# A minibinder against an Archaeoglobus winged helix-turn-helix protein

The target was an ArnR1-like winged helix-turn-helix domain-containing protein from Archaeoglobus, possibly a single domain of it.

Target sequence: MAEMRRSKIEIMAEILQTCSGNGVNITKIVYRVNLNSKVAQDYINCLLKEGFIEPVTDGKRTKYRTTEKGREFIQKFSEIEEDLQALKNAVENSIF

Starting binder sequence: LSLKKLKELRKAKAEGKAYLKMYEEDGFGAITFLMENPSAYNRVKELAVKIEELTAELAAEAQ

Modelled complex:
């Protein structure tokens, strides 16, 4: 199956959604988000640095769980995109 | 046509385009910046309204 081209921010949002709740390991992220392992690790490192996900250990494997900051991002993401789209429409629809 | 309104509209569009360029170049960075800077986010919303209102006023004057 050919991978659809997604923006960086769409991929990050998908990872944050996948890691909601009790968290998931990298194998599940790779499968659910449809990334290769190197790309997935790069995104995970970025999200860790930003504080959007956190490592959780249940004794055997590292899982990644979306933080409150990451949940806030998911919640606010579409609102901010809508407001940026409204600005884009206003600029583009202005005939002056 | 009001030259003052036209100048104001074009200035607002230029500022709006700067925000849109930031989002186009780094969508993640732009979203997180706006989340963390309420005054900048409020400005994005204000610009959309201002541009729409000035555009409508000038369009009415051009009839």
């Amino acid at each position: 199956m050919a991978e659809m081209r997604r923006s960086k921010i769409e991929i990050m949002a998908e990872i944050l959604q996948t890691c909601s709740g009790n968290g998931v390991n990298i194998t599940k992220i790779v499968y659910r988000v449809n990334l290769n392992s190197k790309v997935a690790q790069d995104y995970i490192n970025c999200l860790l640095k930003e504080g959007f996900i956190e490592p959780v250990t249940d004794g055997k494997r590292t899982k990644y769980r979306t933080t409150e900051k990451g949940r806030e991002f998911i919640q606010k993401f579409s609102e901010i995109e809508e407001d940026l789209q409204a600005l884009k429409n206003a600029v583009e629809n202005s005939i002056f | 046509l009001s030259l003052k309104k036209l100048k104001e509209l074009r200035k607002a569009k230029a500022e709006g385009k700067a925000y849109l360029k930031m989002y186009e170049e780094d969508g993640f960075g732009a979203i997180t910046f706006l989340m963390e800077n309420p005054s900048a986010y409020n400005r994005v919303k204000e610009l959309a309204v201002k541009i729409e209102e000035l555009t409508a006023e000038l369009a009415a004057e051009a009839q």

The site ran from an aromatic patch (target F52, F73 and F77, beside I9 and M12), along a helical face (target I80, L84, L87 and V91), to the tail (target S94 to F96). Binder helix 2 covered the patch, while helices 1 and 3 followed the face out to the tail. Below, residues belong to the binder unless identified as the target's.

All structures and outcomes here were computed, so each verdict reflects a predicted interface and no measured affinity. Every variant was made from, and compared with, the best design so far, called the current lead.

## The middle of the interface

Introduced into the starting binder, L34F was neutral for predicted binding. Leucine and phenylalanine at this helix 2 position both lay against target I80 and L84, suggesting that the surface had room for a ring but gained little from it. The mutation was not kept.

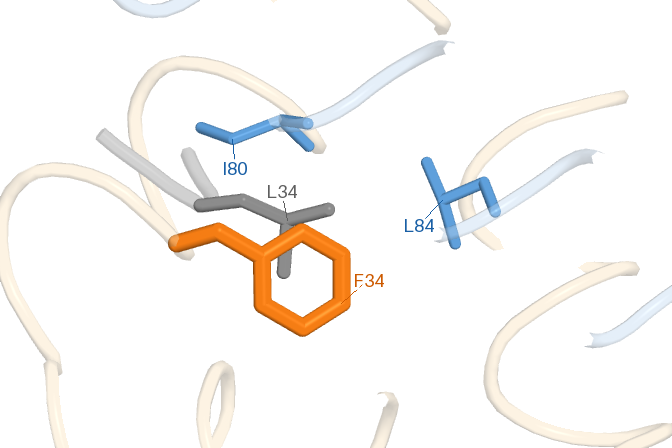
L34F beside target I80 and L84, with the old side chain in gray, the new one in orange and target residues in blue. The close-ups each come from a single predicted structure, whose polar contacts are dashed; the text follows the consensus of the predictions, so the two can differ.

For R10I+Y41W+V44K+T55M, the computed verdict was a greatly impaired binder. The variant could not be placed reliably, leaving only the old contacts as clues. V44 had rested on target L87 and T55 had hydrogen-bonded to target S94. Burying a charge or losing that hydroxyl may have hurt, but no mutation was tested alone.

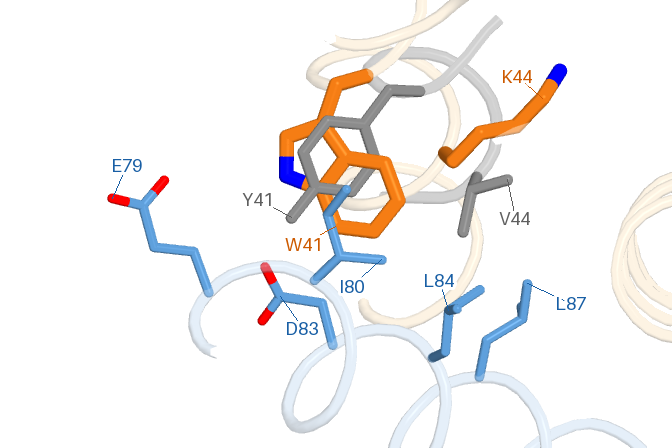
Y41W and V44K with target E79, I80, D83, L84 and L87.

With M35Y, predicted engagement was comparable to that of the current lead. Tyrosine retained methionine's contacts from helix 2 to target E72, F73, K76 and I80, and added a hydrogen bond to target E72. Such bonds compete with water, which may explain the lack of benefit. The starting design remained the lead.

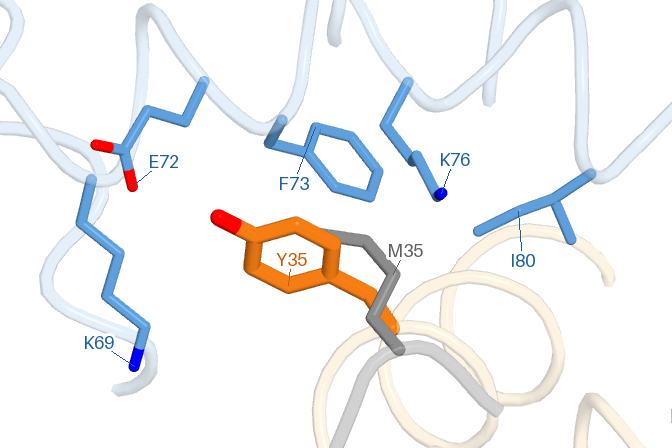
M35Y among target K69, E72, F73, K76 and I80.

T32I+Y41W was an improvement for predicted binding. On helix 2, threonine had only grazed the aromatic patch, whereas isoleucine settled against target E50 and F52. On helix 3, tryptophan preserved tyrosine's contact with target I80 and hydrogen bond to target D83, while also reaching target K76 and E79.

Both plausibly buried more surface, though their contributions could not be separated. Y41W had also been in the second variant, a reminder that a poor combination does not condemn each member. This pair was carried forward in the new lead.

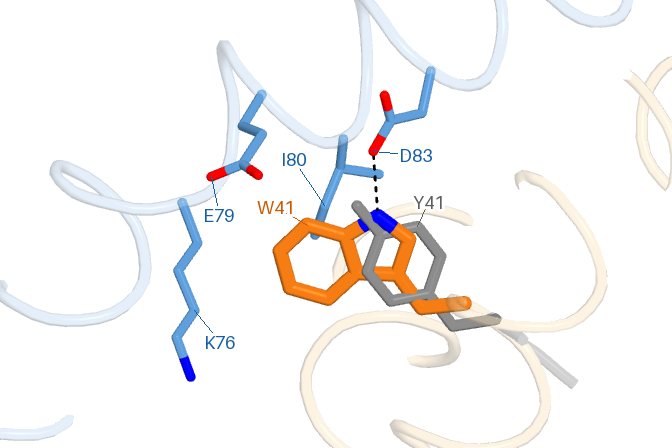
Y41W alongside target K76, E79, I80 and D83.

## The helical face and its two ends

The modelled verdict on Y19S+I51T+E52Q+L58S was a much poorer binder, and no dependable pose emerged. In the lead, helix 3 had set I51 against target A90 and V91, and L58 against target F96. Smaller polar replacements probably covered these nonpolar surfaces badly, although the other mutations may have contributed.

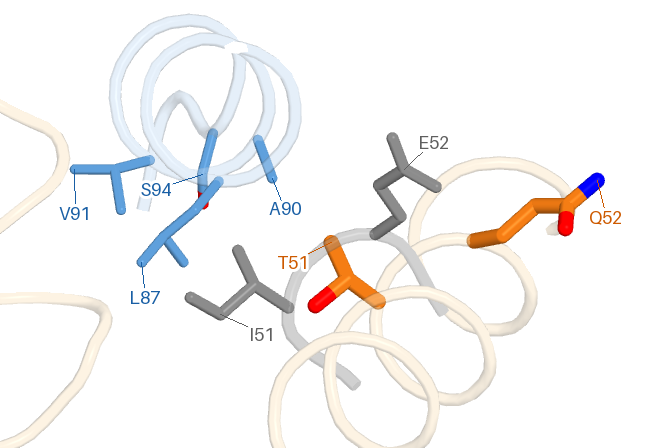
I51T and E52Q near target L87, A90, V91 and S94, with the variant laid onto the earlier design's pose.

K13A+L34I+M35I+I51M reduced predicted engagement relative to the current lead. Alanine gave up the hydrogen bonds from K13 to the backbone of target S94 and F96, and its helix 1 neighbours L6 and L9 lost target F96. Position 35 traded target F52 and K69 for K76 and I80, while positions 34 and 51 kept their partners. A looser hold on the tail was one plausible cause.

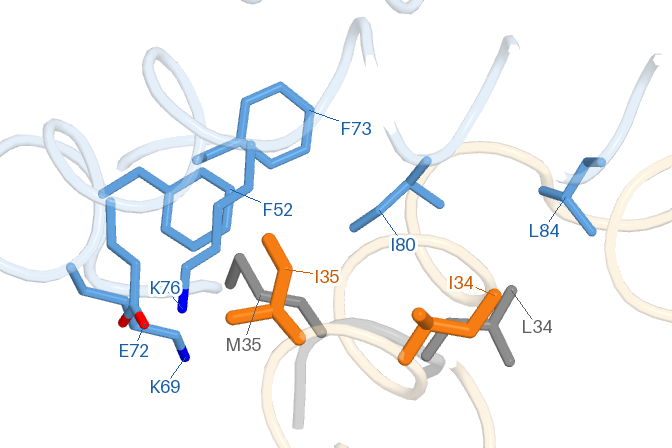
M35I and L34I with target F52, K69, E72, F73, K76, I80 and L84.

On its own, A59L made no clear difference to predicted binding and was set aside. Alanine, near the end of helix 3, already touched target F96, and leucine added target I95. Extra contact so near both chain ends may have been too mobile to matter.

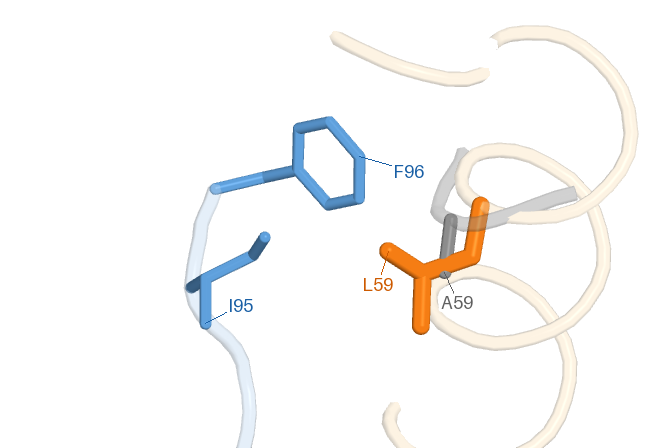
A59L next to target I95 and F96.

K13E+I31P+E36D+L58I was predicted to be an impaired binder. I31 had nestled among target I9, F73, F77, I80 and E81, but proline made only glancing contact. Proline also lacks the backbone NH used in helical hydrogen bonding, making it a reasonable suspect.

D36 preserved the salt bridge to target K69. At the tail, however, E13 bonded to target S94 without lysine's backbone bonds, and position 58 shifted from target F96 to I95, so the loss may have been shared.

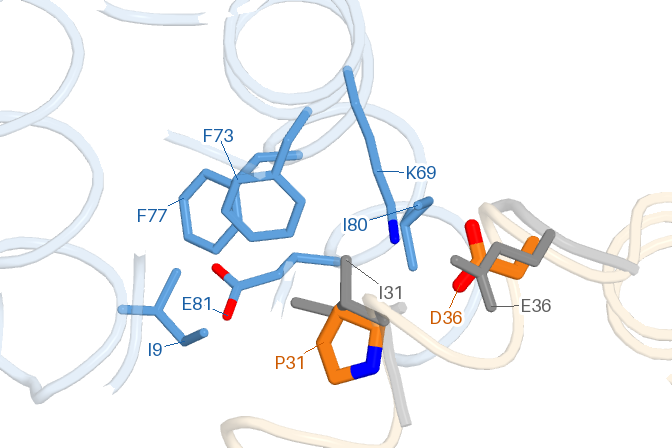
I31P and E36D with target I9, K69, F73, F77, I80 and E81.

With I32L+K45L+L47I+I51L, modelled engagement fell below that of the current lead. Position 32 kept target F52 but lost target E50, and position 47 gained firmer contact with target L87. L45 still met target D83, though without lysine's complementary charge, and L51 still met target A90 and V91. These modest shifts did not clearly explain the decline.

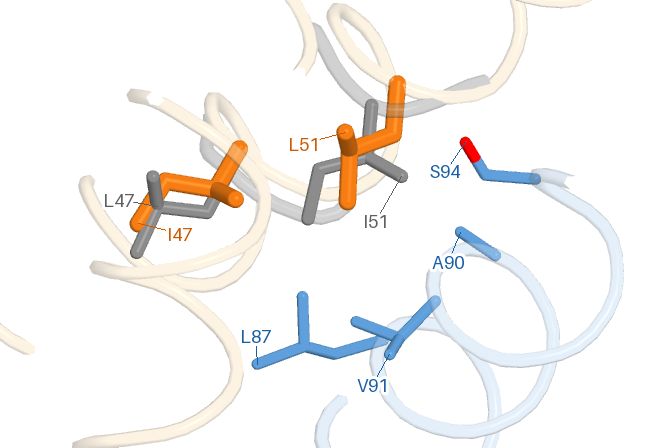
I51L and L47I facing target L87, A90, V91 and S94.

Placed in helix 1, G16L was a neutral change for computed binding. Glycine had scarcely reached the target, whereas leucine touched target V91. L20 lost that same contact, so the mutation seemed to redistribute packing more than extend it. The lead was unchanged.

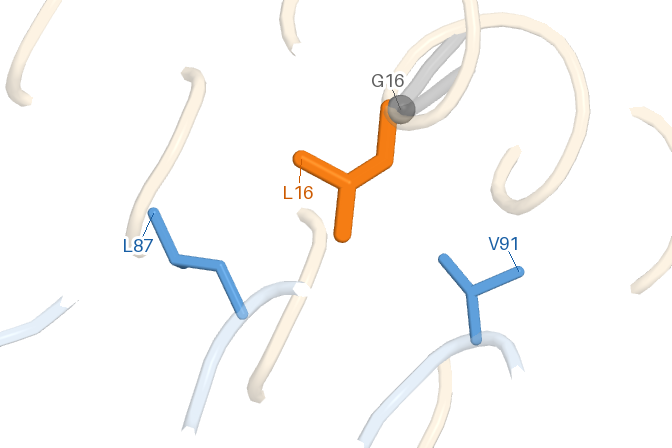
G16L near target L87 and V91.

## Helix 2 and the aromatic patch

For I31P+I32V+L34F+T55I, the prediction was a severely impaired binder. Proline retained target I9 and F73 but lost target F77, I80 and E81, while V32 and F34 kept the existing partners. At the tail, I55 could not make threonine's hydrogen bond to target S94, and K13 also let go of that residue. Both ends of the interface appeared to suffer.

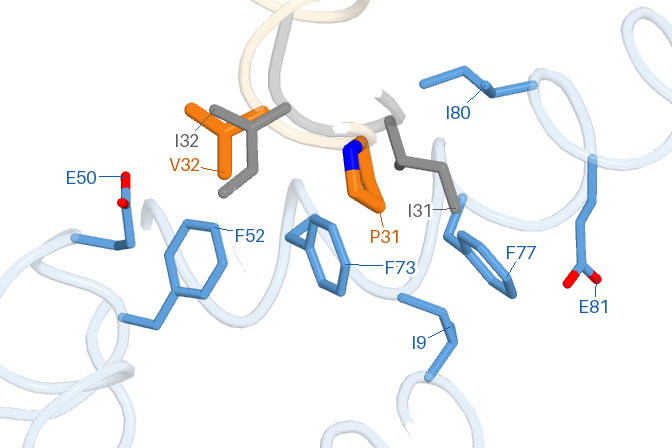
I31P and I32V among target I9, E50, F52, F73, F77, I80 and E81.

G27Y+I51Y sharply reduced predicted engagement. Y27 reached target I9 and hydrogen-bonded to target E81, where glycine had offered almost nothing, and Y51 added target S94 to isoleucine's contacts. Yet Y23 lost its bond to target E81, and K13 its bond to the backbone of target S94. The bulky rings may have made their contacts by displacing more useful ones.

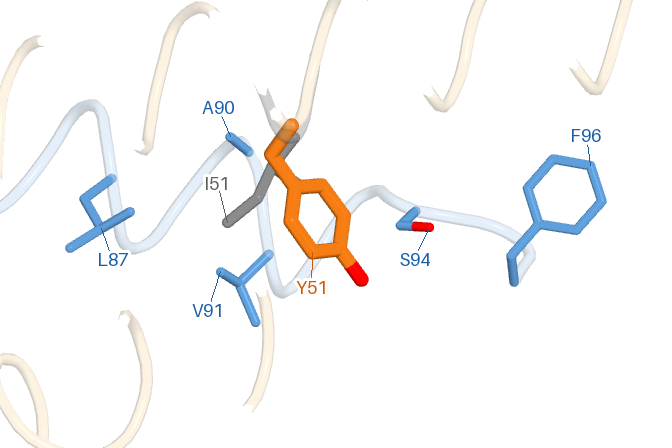
I51Y beside target L87, A90, V91, S94 and F96.

Introduced together, I31K+I32V+E36G+A59P were a large setback for modelled binding. K31 formed a salt bridge with target E81 but left target I9 and F73. Positions 32 and 36 lost steady contact, including the bridge to target K69, and P59 only brushed target F96. The new charge pair apparently could not compensate for disturbed packing along helix 2.

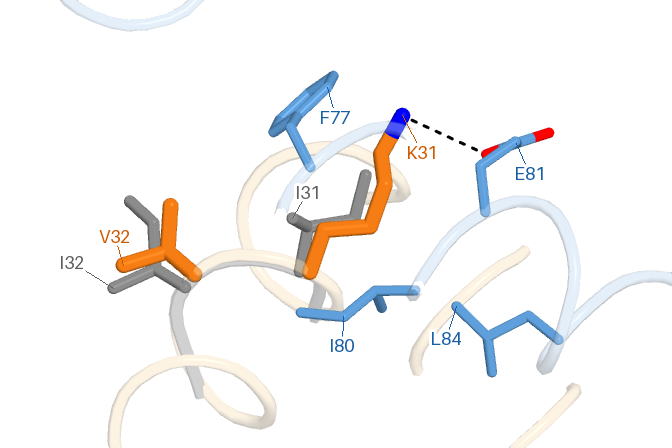
I31K and I32V with target F77, I80, E81 and L84, the old binder laid onto the new pose.

The computed verdict on F28L was an improved binder, and it became the current lead. Phenylalanine had touched target M12, C46, E50, F52 and F73, whereas leucine sat against target I9, M12 and F73. Here the gain belonged to one mutation. The smaller, more flexible side chain may have fitted this nonpolar corner better despite having fewer neighbours.

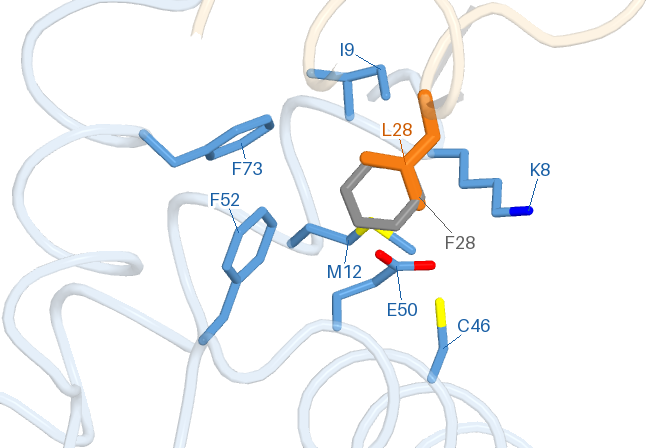
F28L amid target I9, M12, C46, E50, F52 and F73.

## Helix 1 and the target's tail

With G16P+Y23E+I32L+L47F, predicted engagement dropped far below that of the current lead. Y23 had hydrogen-bonded to target E81 and leaned on target L84; glutamate lost the bond and most of the contact. Repulsion from target E81 and proline strain within helix 1 were both plausible causes. Contacts at positions 32 and 47 changed little.

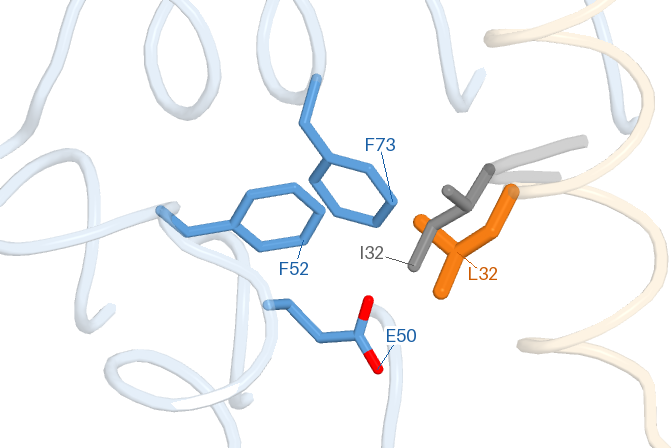
I32L against target E50, F52 and F73.

A14K+L20D+G27P+L34F was an improvement for predicted binding, and all four mutations entered the lead. D20 gave up leucine's contacts with target L87 and V91 but stayed beside target K88, which gained a salt bridge from E24. An acidic neighbourhood plausibly suited that lysine, and Y19 now covered target L87.

Unlike glycine, P27 rested on target I9, near the start of helix 2, where proline is generally easier to accommodate. F34 kept leucine's partners, and position 14 still made no steady contact. No single mutation could be credited.

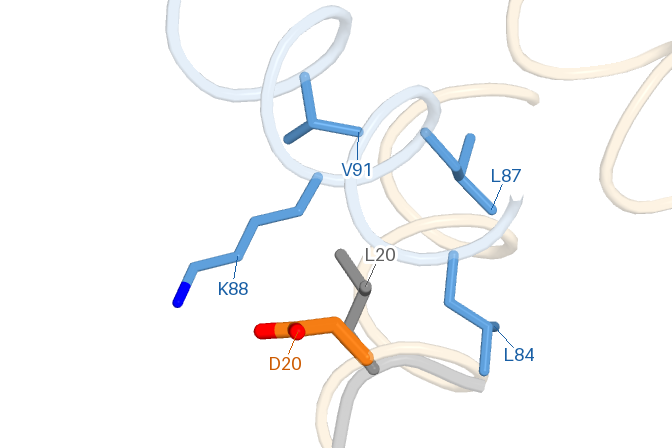
L20D with target L84, L87, K88 and V91.

K13L+Y19W was computed to be an equivalent binder and was not adopted. L13 kept contact with target V91 and S94 without lysine's backbone hydrogen bond, and W19 replaced tyrosine against target L87. That bond therefore seemed dispensable here, perhaps because a long side chain still supplied the packing.

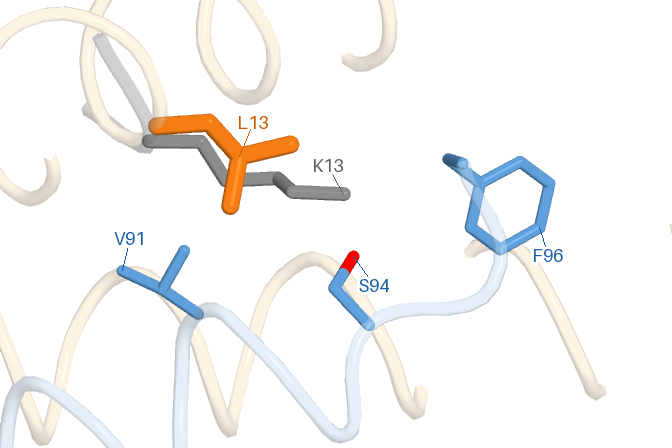
K13L near target V91, S94 and F96.

L9T+I31M greatly reduced modelled engagement. L9 had pressed against target F96, which the smaller, polar threonine hardly reached. M31 kept all of isoleucine's partners, although L28 lost target F73. Weaker cover of the tail was the more visible explanation, but a poorer fit of unbranched methionine could not be excluded.

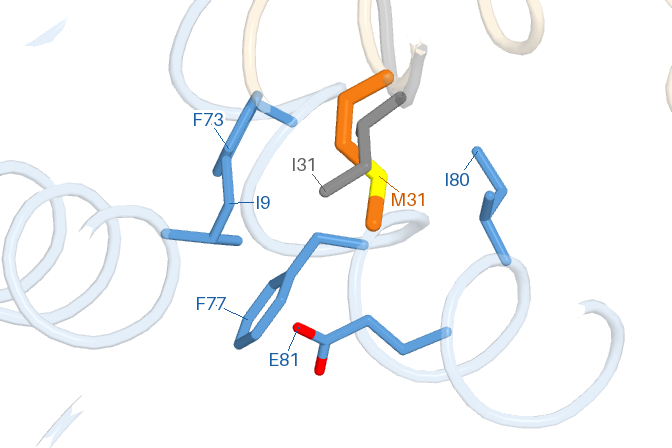
I31M among target I9, F73, F77, I80 and E81.

Introduced into helix 3, L58V was neutral for predicted binding and was not kept. Valine still touched target F96, and A59 came into contact with that ring too, suggesting that a shorter nonpolar side chain sufficed.

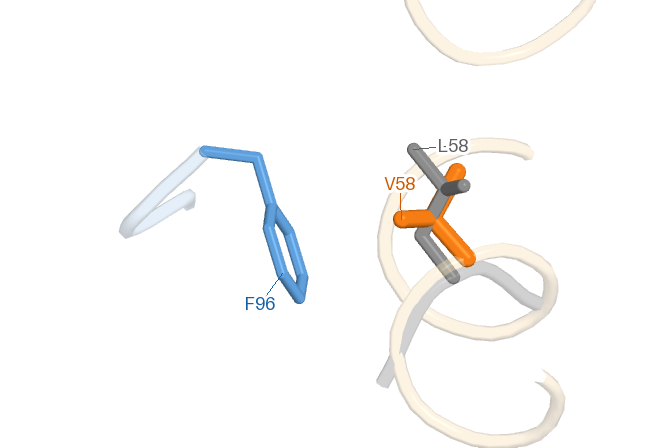
L58V beside target F96.

## The whole interface

The best design overall carried A14K+L20D+G27P+F28L+T32I+L34F+Y41W. It was predicted to be a far better binder than the starting design, with a confidently modelled interface.

Final binder sequence: LSLKKLKELRKAKKEGKAYDKMYEEDPLGAIIFFMENPSAWNRVKELAVKIEELTAELAAEAQ

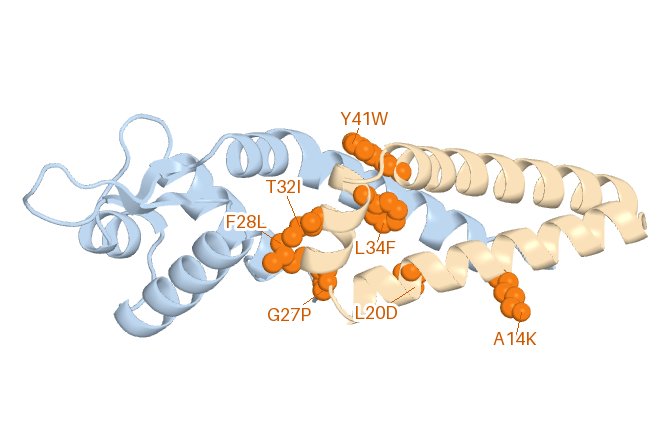
The final complex, with the target in pale blue, the binder in pale orange and side chains that differ from the start as orange spheres.

At the aromatic patch, the predictions favored closely fitting aliphatic side chains: leucine at 28 and isoleucine at 31 and 32. Only F28L was isolated as a gain. Every variant that replaced I31 fared worse, though each also carried other mutations.

Along the helical face, the favored designs had tryptophan at 41 bonding to target D83, tyrosine at 23 bonding to target E81, and acidic residues at 20 and 24 near target K88. Nonpolar cover came from V44, I51 and either leucine or phenylalanine at 34. At the tail, they kept nonpolar residues at 6, 9 and 58 around target F96, with threonine at 55 and a long side chain at 13 beside target S94.

The predictions argued against combinations that put charge at 31 or 44, small polar residues at 9, 51 or 58, proline at 16 or 31, or tyrosines at both 27 and 51. They favored keeping the patch, face and tail engaged together over adding contacts at the expense of existing ones.